Scientist: How does a small helical protein grip a surface where exposed aromatic and aliphatic side chains lie among lysine, arginine and hydroxyl groups? It has to cover the greasy parts while accommodating the polar ones. That is the problem at this site on UbiG, a bifunctional 2-polyprenyl-6-hydroxyphenol methylase/3-demethylubiquinol 3-O-methyltransferase from an unclassified Bdellovibrio.

The target sequence is: MEEEIEYQKIEQEDLPKSELYQQLAQEWYGSLTGPMAFLRLANDAQLQWVLGEIRKYIGYHAEILDVGSGAGFFSNAAAQAGHDVTGLDISRTCLKVAEMMDTTGRVKYVEGDAYRMPFPKESFDVVVAMDLFEHVSDPEKIISEMSRVLRPGGILFFRTINKNMISYFWVNKFIKWFLNNTPEKYFEYQLFRRPEEIEIWMQEFDLEVQQVRGSRPVIFQRGTWDLFSKKELCKNFRFTWCRTKSVSYTGYAKKFRDH

The starting minibinder, 89 residues long, is: STEEQYQQLLQTLEEQAEEAREEGDEEAAELFKELKEAVKSFAKRERAKGEPGQEEAMVRYLLEAYEFSKAAIKMGDYEYAQEIVDFLQ

Computed backbone of the complex, before any changes:
């Protein structure tokens, strides 16, 4: 752990970063293009289902850990729904934006490494990993940590990109059509995970996958035709639930009870 | 030409439907047949708008729809192929 050079330097540098964070918050929460728009719209499309399952199995006031909380799209919404939410992310910039957009003022944002979560075992009723696994080299280790901090009988929600020919084509076109200003390496195909791999790792750590649903953005729509015909970026796309898991999938697992 | 590329796409869709039928995949054959009709329907509507310079863009877009649909059908994701057909119709 590096020591801070001087506390006064950090305070003096916060003024320009404060204005930057406000600009980023407006862009990320208002943008219709780019990776933050993708993450926000994916969260919005699935939020009510996730909250409904939490209410069904845990209740109205769960202790929730959001692993890879990013800009706070899930964490802030779950706090508005009445839950006690902790958001874990490695990016201080993301955490500052998430704090700015937290209208409840109650989300606990923690800077940390998902590979070594700074929480005791069995601390949370619910753990959430949305759009995280496709960005990490060892999701098995992260699942191990999520299981450790999850209470027996608790629930783990996840969403990630599948690994197959359709998801390969989807990523190449999706980046070019919707994420025009995003580096091509934002998604790396070798990091995509099949549902079967996720299920095996979950089971290894006392988690039983209960449900997996397909979901994807709608790629062929008026907006993508406008890109071709008018050279205008598609500024608004929809997510849909689907029966197949060819592009991405959302699911949950339950942790075994000790007794 | 652009029109030749468009007609080649239609012929390719017919050939894909026939190939799928010969392989015993009746659902794929039907989807390629429906995709051919959806491509024609989309082209008819866009041409009726009379906007200049749209033919090349239209053919490129329809080729993308074909490539996605073919990949979906090859993997057995007929739902995704049907979604593309439905949009183009």

Colleague: Every structure and change in binding here is a computer prediction, with nothing measured. Each step modifies the incumbent, the best design so far, and is compared with it.

Scientist: The first step swaps binder Gln54 to Met, Tyr61 to Thr and Glu83 to Asp. On the target, Gln54 hydrogen-bonds to the Ser229 backbone and Glu83 pairs with Arg216. Tyr61, in helix 3, lies against Phe220, Trp225 and Phe228 and hydrogen-bonds to Gln221 and Thr224. What happens?

Colleague: The variant is a poorer predicted binder, so the starting design stays. No reliable pose emerges. Threonine probably cannot fill the space among those aromatics, but the other swaps may share the blame.

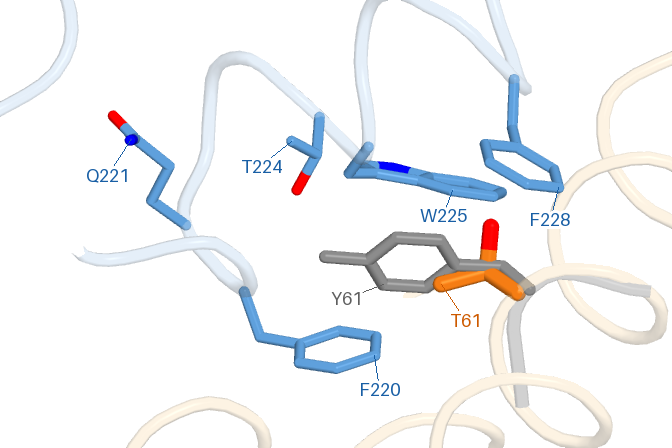
Tyr61 to Thr, overlaid on the earlier pose, with the old side chain gray, the new one orange, and target residues including Phe220, Trp225 and Phe228 blue. Here and below, any dashes link polar atoms that lie close in one sampled model; a bond that most other predictions lack is treated as absent in the text.

Scientist: What about Phe87 to His? In helix 4, the phenylalanine rests on the target's Phe220, Gln221 and Arg222.

Colleague: The modelled interaction gets much stronger, and this becomes the incumbent. His87 keeps Phe220 and Gln221 but leaves Arg222. Elsewhere, binder Gln54 and Tyr61 lose their backbone hydrogen bonds to Ser229 and Gln221. A smaller, more polar ring may suit this partly polar loop, though the contacts alone don't explain the gain.

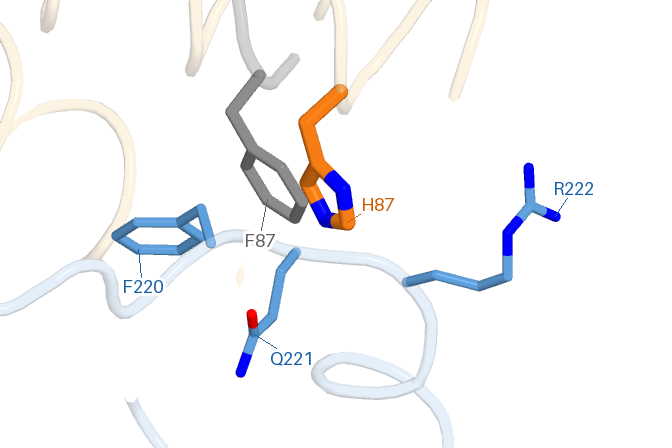
Phe87 to His, beside target Phe220, Gln221 and Arg222.

Scientist: Now take Gln54 to Lys, Ala57 to Val and Glu67 to Ile, all in helix 3. Gln54 only grazes target Trp225 and Ser229, Ala57 sits on Trp225, and Glu67 leans on Phe169.

Colleague: Together they are predicted to impair binding and are dropped. Lys54 remains peripheral, Val57 additionally reaches Phe228 and Ser229, and Ile67 stays on Phe169. Binder Phe68 also picks up Phe174. Extra contact evidently need not mean a better fit, and no single swap can be blamed.

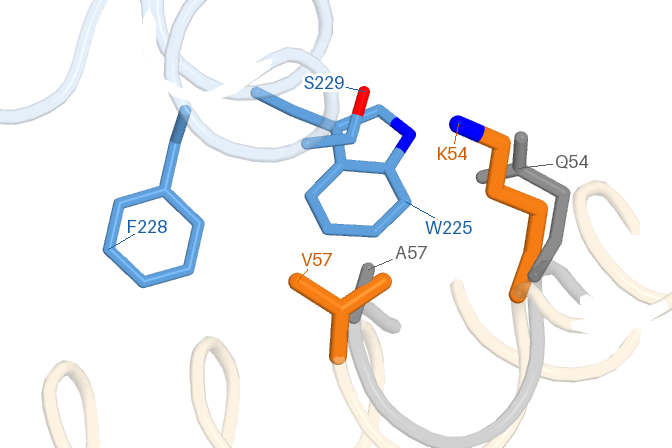
Ala57 to Val and Gln54 to Lys, near target Trp225, Phe228 and Ser229.

Scientist: And Glu46 to Met? This helix 2 glutamate touches target Trp225 and hydrogen-bonds to it.

Colleague: The modelled interaction weakens, so Glu46 stays. Methionine still meets the tryptophan, but the hydrogen bond is gone. That suggests a polar tip is more welcome here than a purely greasy one.

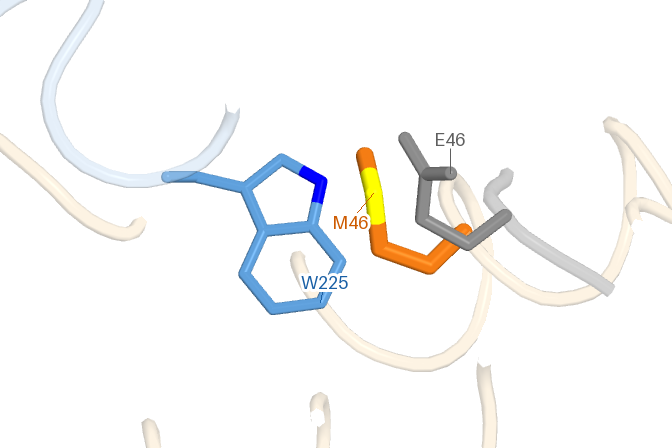
Glu46 to Met, next to target Trp225.

Scientist: How does Ala71 to Leu fare? The alanine, in helix 3, touches target Phe169.

Colleague: Predicted binding is essentially unchanged, and the incumbent stands. Leucine keeps Phe169 and adds Ile166. There seems to be room for bulk here, but little reward for it.

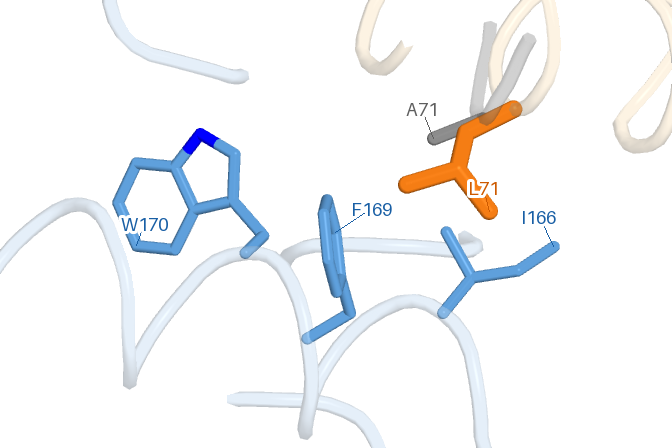
Ala71 to Leu, with target Ile166, Phe169 and Trp170.

Scientist: Consider Glu46 to Gln, Met75 to Asp and Tyr80 to Gln. Glu46 has its hydrogen bond to target Trp225. Met75, late in helix 3, contacts Ile166, Trp170, Ser246 and Val247, while Tyr80, in helix 4, lies on Trp170 and Arg216.

Colleague: This is a better predicted binder, and all three swaps join His87 in the incumbent. Gln46 touches Trp225 without the hydrogen bond, and Gln80 keeps only Arg216. Asp75 stays against Ile166 and hydrogen-bonds to Thr244 and Ser246. A carboxylate is a natural partner for those hydroxyls, but this step alone cannot assign the credit.

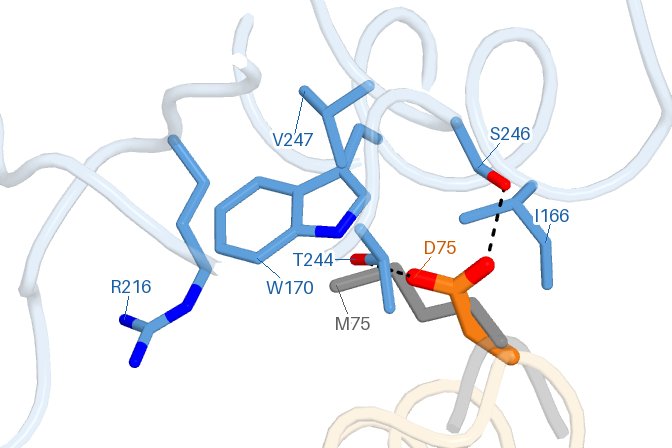
Met75 to Asp, among target residues including Ile166, Thr244 and Ser246.

Scientist: What does Phe68 to Tyr do? This helix 3 ring nestles among the target's Phe169, Trp170, Lys173, Trp177, Ile219 and Phe220.

Colleague: It is predicted to impair binding severely, so phenylalanine stays. Tyr68 trades Trp170, Lys173 and Trp177 for Ile166 and Phe174. Binder Glu67 loses a salt bridge to Lys173, and Asp75 its hydrogen bond to Thr244. The hydroxyl probably fits badly in this largely nonpolar pocket and displaces the surrounding helix.

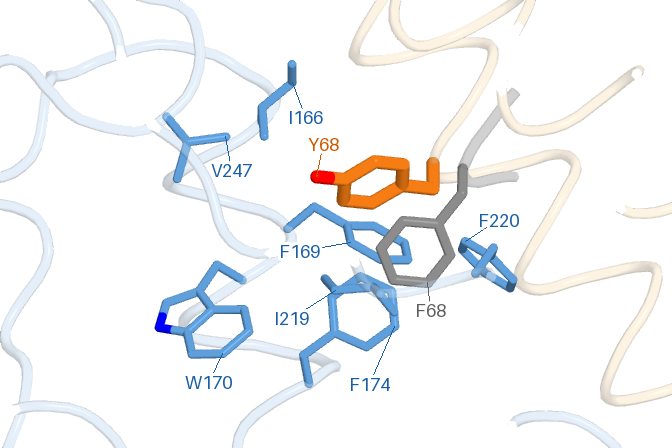
Phe68 to Tyr, surrounded by target residues including Phe169, Trp170, Ile219 and Phe220.

Scientist: Suppose we combine Gln54 to Asn, Tyr61 to Trp and Glu83 to Lys. Gln54 skims target Trp225 and Ser229, and Glu83 pairs with Arg216. Tyr61 now contacts Trp177, Phe220, Thr224, Trp225 and Phe228, with a hydrogen bond to the Trp225 backbone.

Colleague: That gives a far poorer predicted binder with no dependable pose, and it is set aside. Tryptophan may be too bulky for the tyrosine's place, and lysine would bring positive charge toward Arg216. Either could contribute.

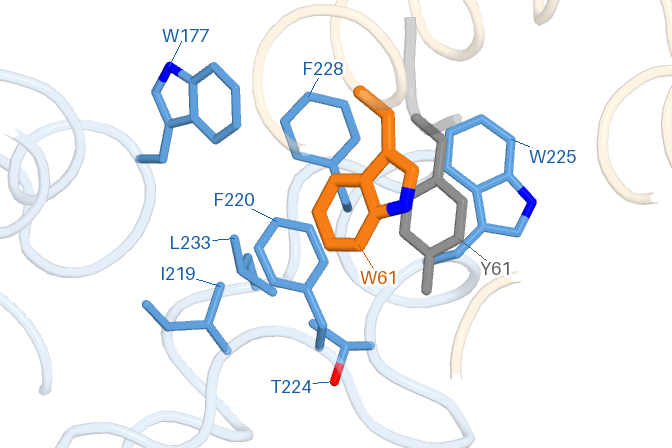
Tyr61 to Trp, near target residues including Trp177, Phe220, Trp225 and Phe228.

Scientist: Then Arg60 to Leu, Tyr61 to Glu and Glu64 to Lys? Arg60 lies on target Phe228, and Tyr61 occupies its aromatic cluster. Glu64 touches Trp177 and Phe228 and forms a salt bridge with Lys173.

Colleague: The modelled interaction gets much weaker, and none is kept. The placement is too uncertain to read contacts from. Plausibly, a carboxylate among aromatic rings and a lysine facing Lys173 are both costly, though their effects can't be separated.

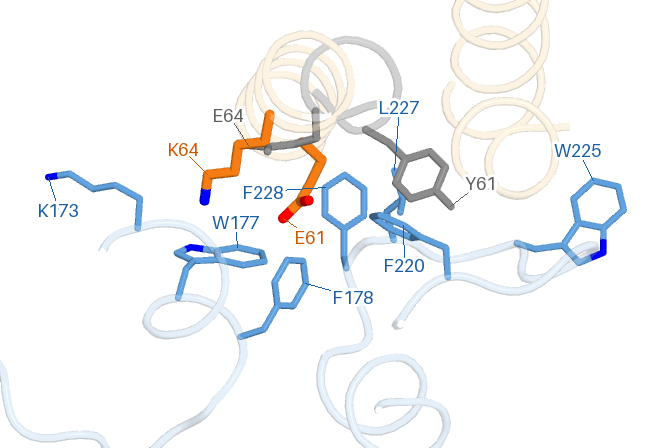
Tyr61 to Glu and Glu64 to Lys, with target residues including Lys173, Trp177, Trp225 and Phe228.

Scientist: What about His87 to Glu? The histidine sits against target Phe220 and Gln221.

Colleague: Predicted binding falls sharply, so His87 remains. Glutamate touches the same residues, which leaves the contacts uninformative. Taken with the phenylalanine result, this suggests the spot prefers a compact, polar ring to either a greasy ring or a negative charge.

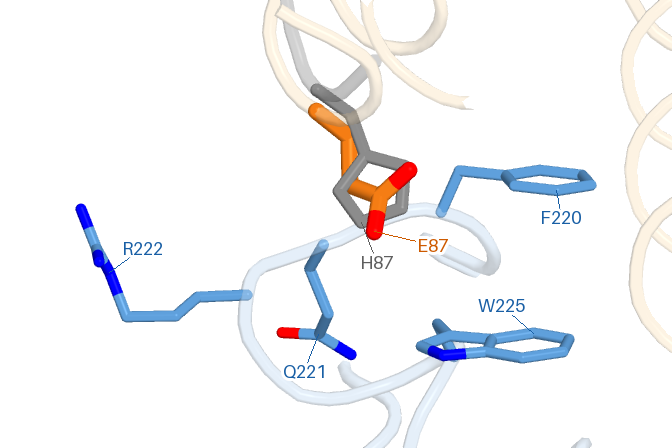
His87 to Glu, beside target Phe220, Gln221, Arg222 and Trp225.

Scientist: And Asp75 to Met, restoring the starting residue? The aspartate touches target Ile166 and hydrogen-bonds to Thr244 and Ser246.

Colleague: The result is a poorer predicted binder, and Asp75 is retained. Methionine contacts Asn164 and Ile166 but makes neither hydrogen bond. This isolates position 75: aspartate itself helps, probably by engaging those hydroxyls.

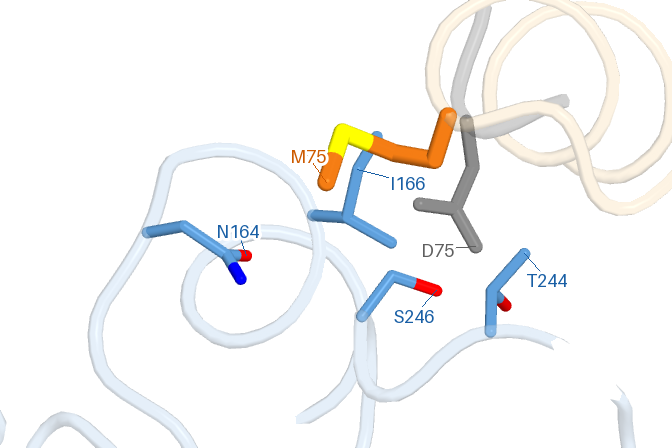
Asp75 to Met, with target Asn164, Ile166, Thr244 and Ser246.

Scientist: How about Phe42 to Leu, Glu67 to Ser and Gln80 to Val? Phe42, in helix 2, rests on target Trp225. Glu67 touches Phe169 and pairs with Lys173, and Gln80 lies along Arg216.

Colleague: The set is predicted to impair binding greatly and is discarded. No trustworthy pose appears. Each side chain shrinks, so aromatic packing, a salt bridge and contact with the arginine could all suffer, in unknown proportions.

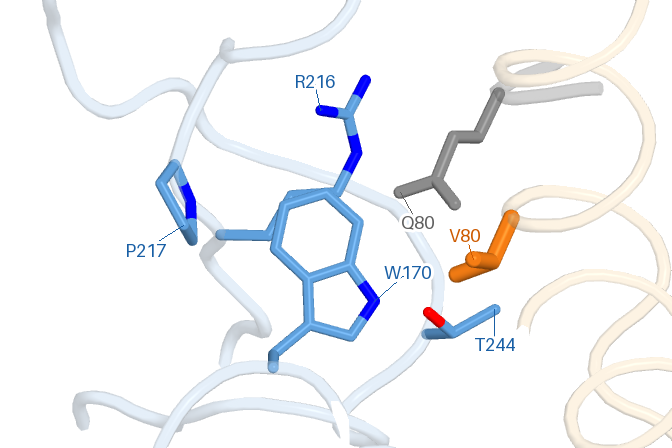
Gln80 to Val, near target Trp170, Arg216, Pro217 and Thr244.

Scientist: What happens with Asp77 to Gln? In the loop between helices 3 and 4, the aspartate forms a salt bridge with target Arg216.

Colleague: The modelled interaction becomes far weaker, so aspartate stays. Gln77 lies against Ile166, Thr244 and Ser246 instead. Farther away, binder Arg60 and Glu64 lose Phe228, and Tyr61 loses its hydrogen bond to Trp225. The charge pair probably helps hold the whole binder in register.

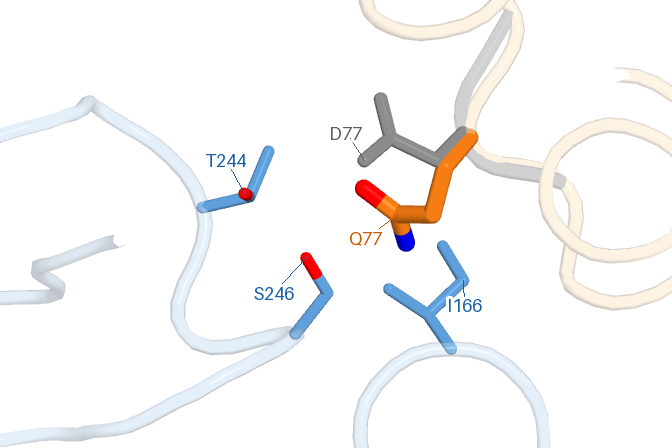
Asp77 to Gln, with the old binder overlaid on the new pose beside target Ile166, Thr244 and Ser246.

Scientist: And Arg60 to Lys? The arginine, in helix 3, lies across target Phe228.

Colleague: Predicted binding hardly moves, and the incumbent keeps Arg60. Lysine makes the same contact, so either long, positive side chain seems adequate.

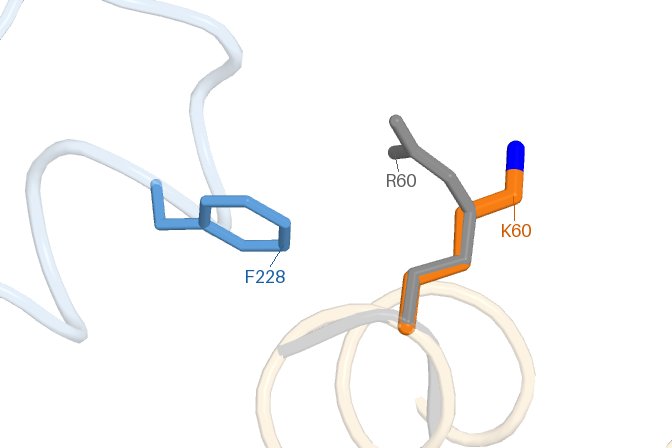
Arg60 to Lys, against target Phe228.

Scientist: Which design comes out best overall?

Colleague: The one carrying Glu46 to Gln, Met75 to Asp, Tyr80 to Gln and Phe87 to His. It is a far better predicted binder than the start, with a confidently modelled interface.

Its sequence is: STEEQYQQLLQTLEEQAEEAREEGDEEAAELFKELKEAVKSFAKRQRAKGEPGQEEAMVRYLLEAYEFSKAAIKDGDYEQAQEIVDHLQ

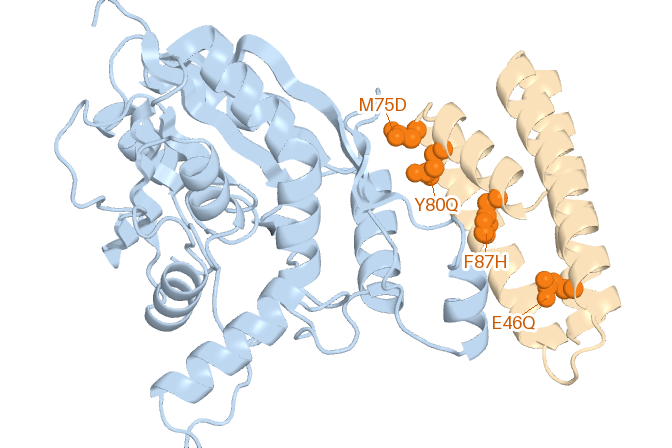
The whole final complex, with the target pale blue, the binder pale orange and the side chains that differ from the start as orange spheres.

Scientist: So what does this target want from a binder?

Colleague: The predictions favor an aromatic core with well-matched polar edges. Binder Phe68 fills the pocket around target Phe169, Trp170 and Ile219, while Tyr61 and Phe42 meet Trp225. Around them, Asp75 engages Thr244 and Ser246, Asp77 and Glu83 pair with Arg216, Glu64 and Glu67 pair with Lys173, and His87 lies by Phe220 and Gln221.

Single swaps argue against a hydroxyl on the ring at 68, methionine at 46 or 75, glutamine at 77, and glutamate or phenylalanine at 87. Lysine at 60 and leucine at 71 are tolerated without gain. The case for Tyr61, Phe42 and the glutamates rests on contacts and combined swaps, so it is less certain, but the predictions favor keeping those rings and avoiding positive charge opposite Lys173 and Arg216.